# Side-chain swaps in a minibinder against an HPr-family phosphocarrier

The target was an HPr-family phosphocarrier from Rhodospirillales.

Target sequence: MEEDAMAIRLDPQGLRFWQAAAVASPSDMAGAGESAATPAANPLLLRSTLRITNSRGLHARAAAKLVSLAERFSACLTVSRDGQKVPACSIMGLMMLGAGKGSEVVVEAEGWDAREALDAVAGLIEAGFHED

Starting minibinder sequence: PSDEEFIRMVIEVGKALLEEFKEDGDVEVIIVFHFIRDKNGERRVNMAEIYIYDENGNELEHVQEYFPQ

Computed backbone of the complex, before any changes:
């Protein structure tokens, strides 16, 4: 009984019922997500400053897209705003940055595919998370 | 945060995702909390998964959120 899980289903009428499933769909990504160590000026660290252009900014749907994109790479990605740095793999962290339209964020990437990861994230942000 | 605060925050994220994704059509949001036992045998939340499915059961998004350490 080392692991157990609890599943909750949300629908438009709210939280109507719990479905306590004994088995949940286990999807275990590498759990090295929360390590907010700030490396000093590391020349192997790629960095880009990007401006949020979509009307709703880094809201829940935009953050989910960014997390999903970031998880496709091996690079360690972080997003910073106003001195707050969060891992790009944390949807709650991204939302808590409060980055609205016009905000500047700094994305840092480190790893063998850091250039590709940074380019992809920058593209998503520059496309306004594909929102009007 | 406490385990209870984490759970509450993830549920709020799931609600926001439900509202925002349904702009494109009917969706379903499933949140799965995973628990482990610590060295004292106490049940602690380890991480949460949020799944978003369209009306046909196709997965639109799947994100994970680990309990902060």
């Amino acid at each position: 009984m080392e692991e157990d899980a609890m599943a909750i289903r949300l629908d438009p009428q709210g939280l109507r019922f719990w479905q306590a499933a004994a088995v949940a769909s286990p999807s275990d990504m590498a759990g090295a997500g929360e390590s907010a160590a700030t490396p000093a000026a590391n020349p192997l660290l790629l960095r880009s400053t990007l401006r949020i252009t979509n009307s709703r900014g880094l809201h829940a749907r935009a953050a989910a897209k960014l997390v999903s994109l970031a998880e496709r790479f091996s690079a360690c990605l972080t997003v910073s705003r106003d001195g707050q740095k969060v891992p790009a793999c944390s949807i709650m962290g991204l939302m808590m940055l409060g980055a609205g339209k016009g905000s500047e964020v700094v994305v840092e990437a480190e790893g063998w595919d850091a250039r590709e990861a940074l380019d992809a994230v920058a593209g998503l942000i520059e496309a306004g998370f594909h929102e009007d | 945060p406490s385990d209870e605060e984490f759970i509450r925050m993830v549920i709020e994220v799931g609600k926001a995702l439900l509202e925002e994704f349904k702009e494109d059509g009917d969706v379903e949001v499933i949140i799965v909390f995973h628990f482990i036992r610590d060295k004292n045998g106490e049940r602690r939340v380890n991480m949460a998964e949020i799944y978003i499915y369209d009306e046909n059961g196709n997965e639109l998004e799947h994100v994970q959120e680990y309990f902060p350490q």

Every statement about binding rests on a predicted interface, with structures and outcomes alike computed rather than measured.

## The third strand and the first helix

The first step, E65I, was predicted to bind far more weakly than the starting design, which remained the working design. On the binder's third strand, Glu65 had hydrogen-bonded to target Ser90 and the Ile91 backbone while resting against Met92. An isoleucine side chain cannot make those bonds, which may explain why the variant had no reliable placement on the target.

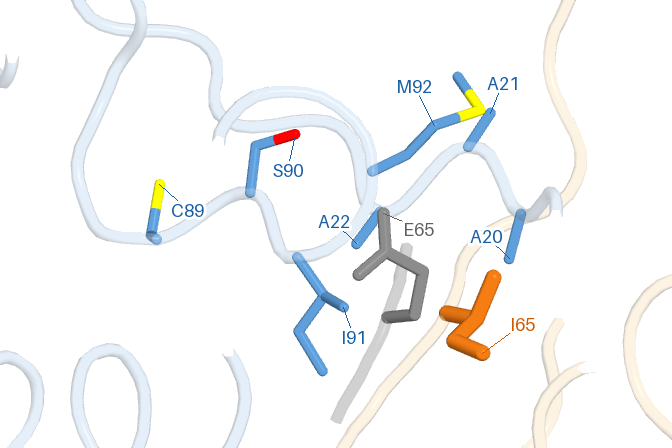
E65I near target Ser90, Ile91 and Met92, with the old side chain in gray, the new one in orange and target residues in blue. These views use one predicted model apiece and draw its polar contacts as dashes; the text follows the consensus of the predictions, so the two can differ.

With F21Y, in the first helix, the modelled interaction got stronger, and the swap entered the working design. Both rings lay against target Arg61, so the contacts did not show what the hydroxyl added. Elsewhere, binder Ile30 reached target Trp18 and binder Arg37 formed a salt bridge with target Glu2, while binder Gln64 left target Met29.

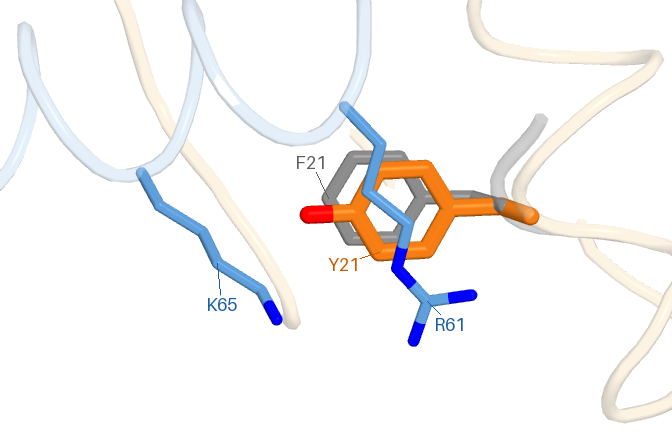
F21Y beside target Arg61 and Lys65.

The pair V29M and E65Y came out far behind the working design in the prediction. Binder Val29 had met target Leu10 through packing and a backbone hydrogen bond, and binder Glu65 had bonded to the target's Ser90–Met92 segment. No dependable complex emerged, and either larger side chain could have been responsible.

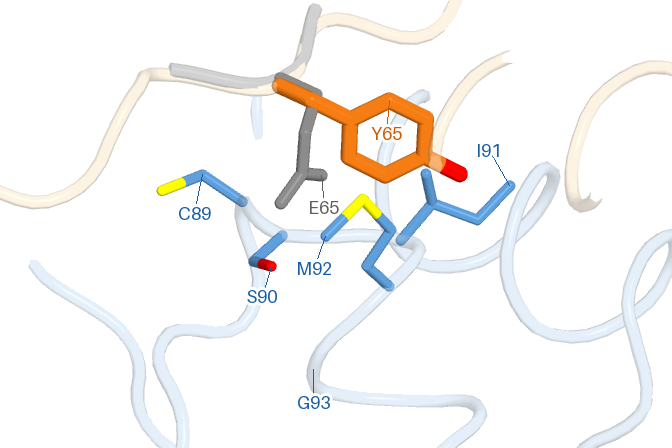
E65Y, overlaid on the earlier design's pose, near target Ser90, Ile91 and Met92.

E61M left predicted binding about the same and was not kept. Methionine preserved this third-strand position's contact with target Ala64 but gave up the hydrogen bond to Ser68, suggesting that the bond was dispensable.

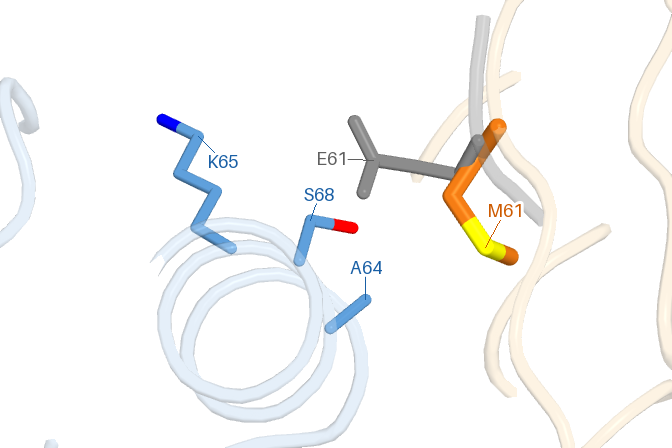
E61M facing target Ala64, Lys65 and Ser68.

Combining D24S with E65R made the modelled interaction far weaker. The swaps removed binder Asp24, which had formed a salt bridge with target Arg61, and reversed the charge facing target Ser90. The binder's placement became uncertain, plausibly because arginine cannot stand in for glutamate as a hydrogen-bond acceptor, although the lost bridge may also have mattered.

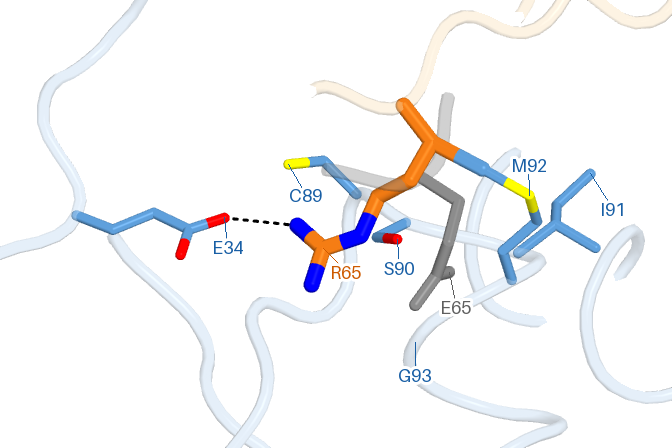
E65R near target Glu34 and the Cys89–Gly93 segment.

F6L and E61D together were predicted to be very harmful. Binder Phe6 had leaned on target Met92, whereas leucine found no lasting partner. The shorter Asp61 only grazed target Ala64, Lys65 and Ser68, and binder Leu17 lost target Ile91. Reduced hydrophobic packing was a likely cause, but neither swap was tested alone.

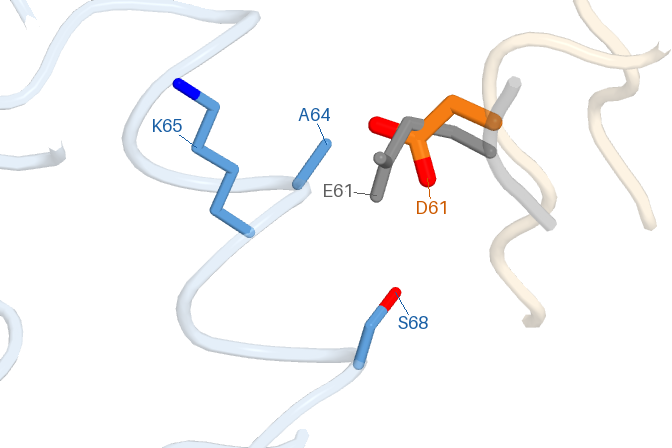
E61D beside target Ala64, Lys65 and Ser68.

A variant carrying M9R and V32I was predicted to bind more weakly. Binder Arg9 still touched target Met92, and binder Ile32, like valine, merely brushed target Ala5, Met6 and Ala7. Binder Glu65 lost its bond to the target's Met92 backbone. A charge beside that nonpolar methionine may have been unfavorable, though the contacts did not settle this.

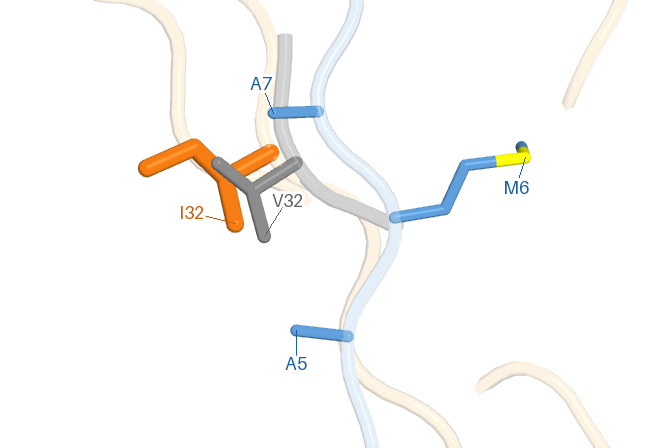
V32I alongside target Ala5, Met6 and Ala7.

V13S with E65Y fell far behind in the prediction. Binder Val13 had nestled against target Ile91 and Met95, a greasy surface that a small polar serine would be expected to cover poorly. With the binder's Glu65 carboxylate also gone, no convincing bound arrangement was found.

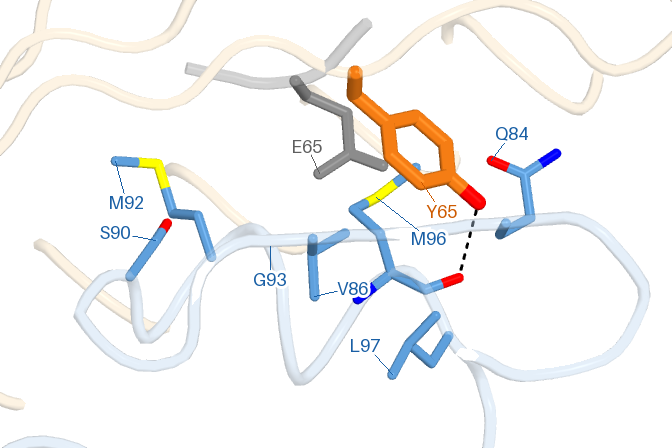
E65Y near target Ser90, Met92, Gly93 and Met96.

## The first strand and nearby helix positions

The modelled interaction became much weaker with E20W and E28W. Binder Glu20 had hydrogen-bonded to target His59 and the backbone of Ala60 and Arg61, at the start of a helix, where a negative charge is generally welcome. Binder Glu28 had formed a salt bridge with target Arg9. Bulky, neutral tryptophans could probably fill neither role, and the binder could not be placed with confidence.

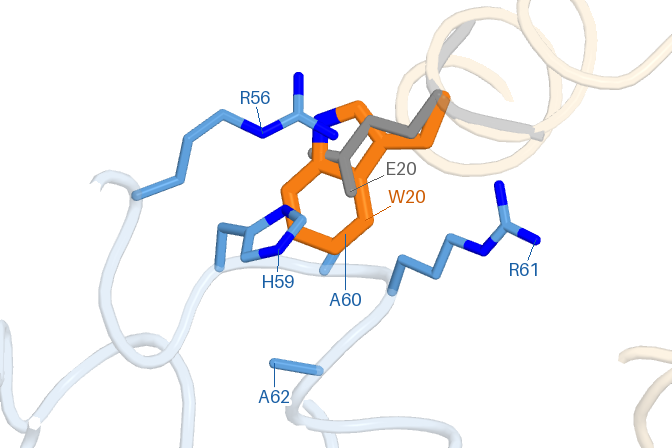
E20W, overlaid on the earlier design's pose, near target Arg56, His59, Ala60 and Arg61.

V32L was predicted to be harmless but no improvement, and it was set aside. Leucine settled against target Ala7, which valine had hardly reached, while binder Ile30 lost target Trp18. The gain and the loss may have offset each other.

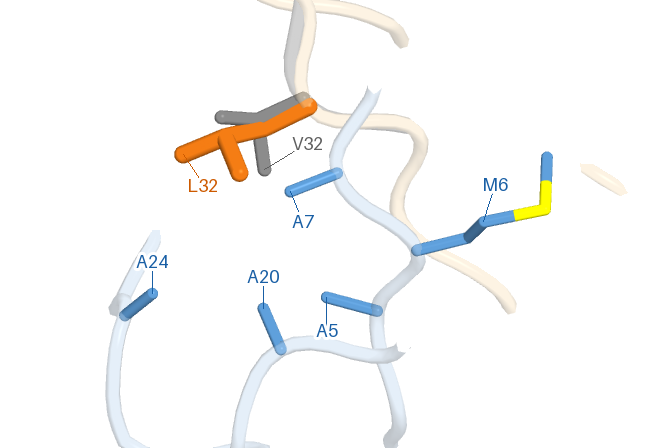
V32L among target Ala5, Met6, Ala7, Ala20 and Ala24.

With V29I, the design was predicted to bind far more weakly. Isoleucine retained both the backbone hydrogen bond and the packing with target Leu10, so local contacts did not explain the result. Farther away, binder Val13 and Leu17 lost target Ile91, and binder Ile30 lost target Trp18. The extra methyl group may have shifted how the binder's helix sat.

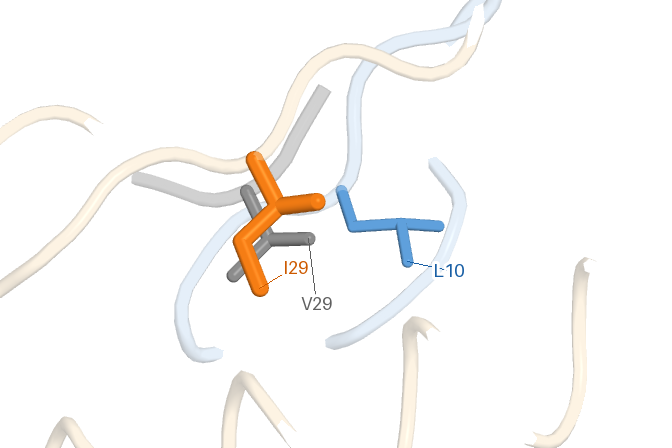
V29I next to target Leu10.

## The surface around target Ala64 and Ile91

V63I and Q64T came out ahead in the prediction, and both joined Tyr21 in the working design. Binder Val63 had contacted target Ala64 and Val67, whereas isoleucine spanned Ala64 and Ile91. Binder Gln64 had made a backbone hydrogen bond to target Glu71, while threonine only skimmed Glu71 and Cys89 in this model. Fuller coverage of the hydrophobic surface was a plausible reason, but the gain belonged to the pair.

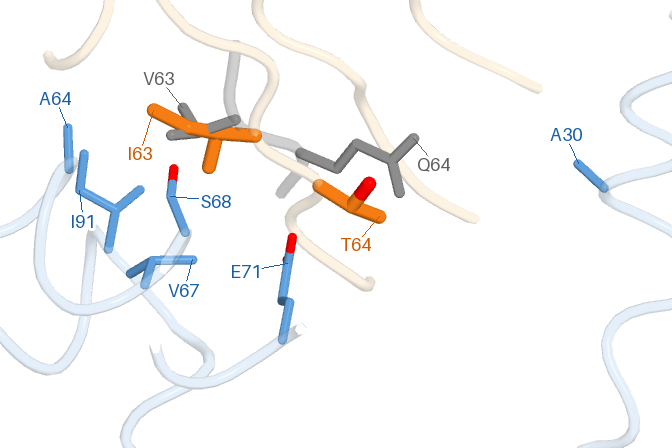
V63I and Q64T near target Ala64, Val67, Ser68, Glu71 and Ile91.

L17F made little difference to the modelled interaction, so leucine stayed. The ring kept leucine's contacts with target Ala60 and Ile91 and added Arg61 and Ala64. However, binder Glu23 lost its salt bridge to target Arg56, and binder Glu61 its bond to target Ser68. Broader local contact thus brought no net predicted benefit.

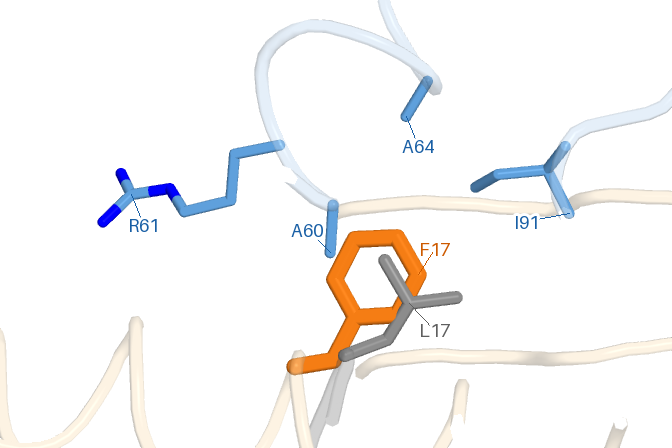
L17F among target Ala60, Arg61, Ala64 and Ile91.

The step pairing L17I with I63K was predicted to be strongly harmful. Both binder positions had touched target Ile91, and the variant had no trustworthy bound position. Burying lysine's charge there would probably be costly, though a β-branched isoleucine could also have disturbed the helix packing.

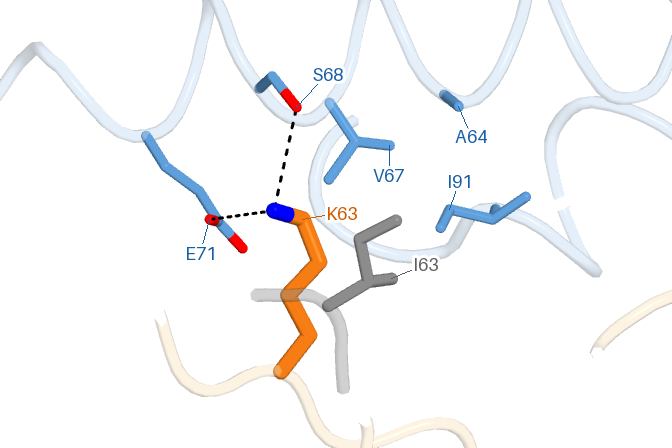
I63K near target Ala64, Val67, Ser68, Glu71 and Ile91.

## The helix face and the neighboring sheet

V10E and L18F left the modelled interaction far weaker. Binder Phe18 added target Pro12 to leucine's contacts with Leu10 and Asp11, while binder Glu10 lost valine's faint contact with target Met92. Binder Phe6, Val13 and Leu17 parted from target Met92, Met95 and Ile91, respectively. New contacts appeared too, including binder Val13 with target Met92, suggesting that the helix had moved to a less favorable position.

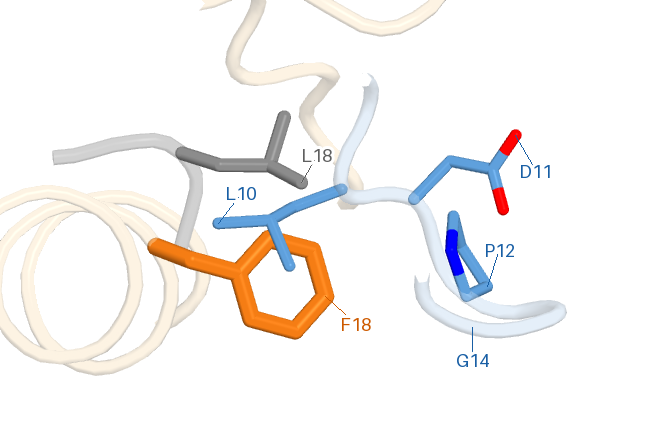
L18F beside target Leu10, Asp11, Pro12 and Gly14.

M9F with L17W was predicted to bind much more weakly. Binder Met9 had rested on target Met92, and binder Leu17 on target Ala60 and Ile91. The two aromatic replacements gave no well-defined complex, perhaps because together they overfilled this face.

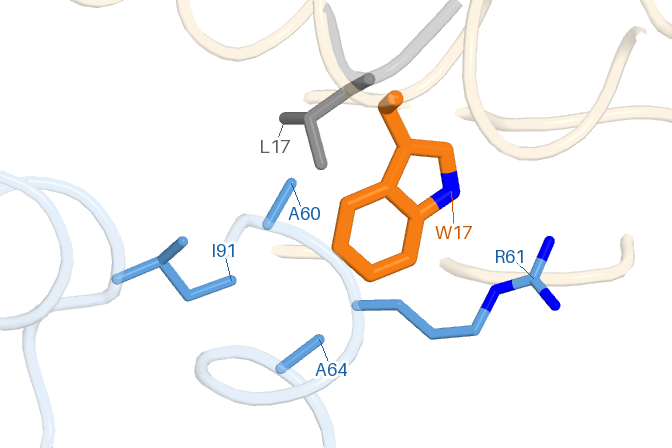
L17W near target Ala60, Arg61, Ala64 and Ile91.

The variant with M47F and E61M was predicted to bind more tightly, and both swaps were kept. Binder Met61 traded glutamate's hydrogen bond to target Ser68 for packing along Ala64, Lys65 and Ser68. Position 47, on the binder's second strand, made no persistent target contact before or after, so any effect there was probably indirect. E61M alone had been neutral in an earlier working design, so the gain may have depended on Phe47, on the intervening swaps at 63 and 64, or on both.

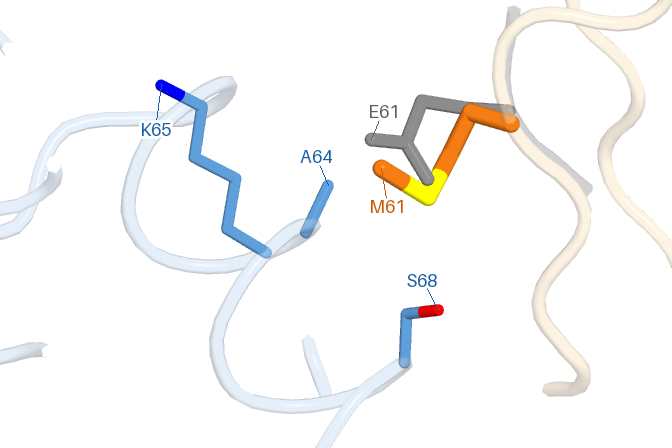
E61M alongside target Ala64, Lys65 and Ser68.

## The interface as a whole

The best design carried F21Y, M47F, E61M, V63I and Q64T. It came out far ahead of the start in the prediction, with a confidently modelled interface.

Final sequence: PSDEEFIRMVIEVGKALLEEYKEDGDVEVIIVFHFIRDKNGERRVNFAEIYIYDENGNELMHITEYFPQ

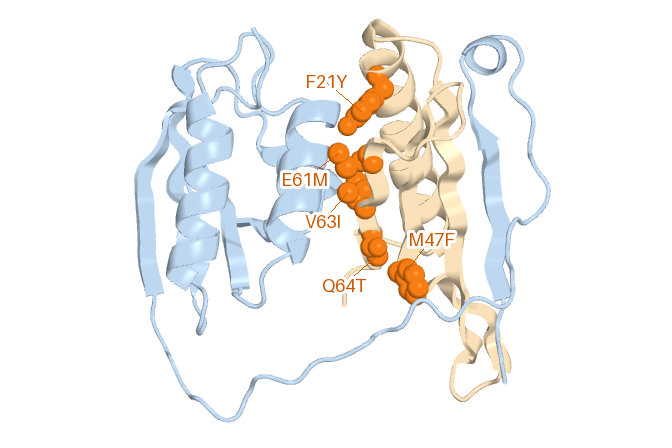
The final complex, with the target in pale blue, the binder in pale orange and side chains that differ from the start as orange spheres.

The predictions favored a binder whose first strand paired with the target's N-terminal strand, through backbone hydrogen bonds from binder Val29, Ile31, Phe33 and Phe35 to target Leu10, Ile8, Met6 and Asp4. Valine was strongly preferred to isoleucine at binder position 29, whereas position 32 tolerated leucine.

They also favored nonpolar side chains over target Ile91, Met92 and Met95, supplied by binder Phe6, Met9, Val13, Leu17 and Ile63, with phenylalanine tolerated at 17. Binder Met61 lay along the target helix bearing Ala64 and Ser68, and tyrosine was preferred to phenylalanine at binder position 21, against target Arg61.

Acidic side chains bordered this patch. Binder Glu65 bonded to target Ser90 and the Ile91 backbone, binder Glu20 to the target's His59–Arg61 segment, and binder Glu23 and Asp24 to target Arg56 and Arg61. The predictions argued against replacing binder Glu65, since every variant lacking it fell far behind. On the less certain evidence of paired swaps, they also disfavored removing Glu20 or Asp24, putting polar or charged residues on the hydrophobic face, and crowding it with several new aromatic rings.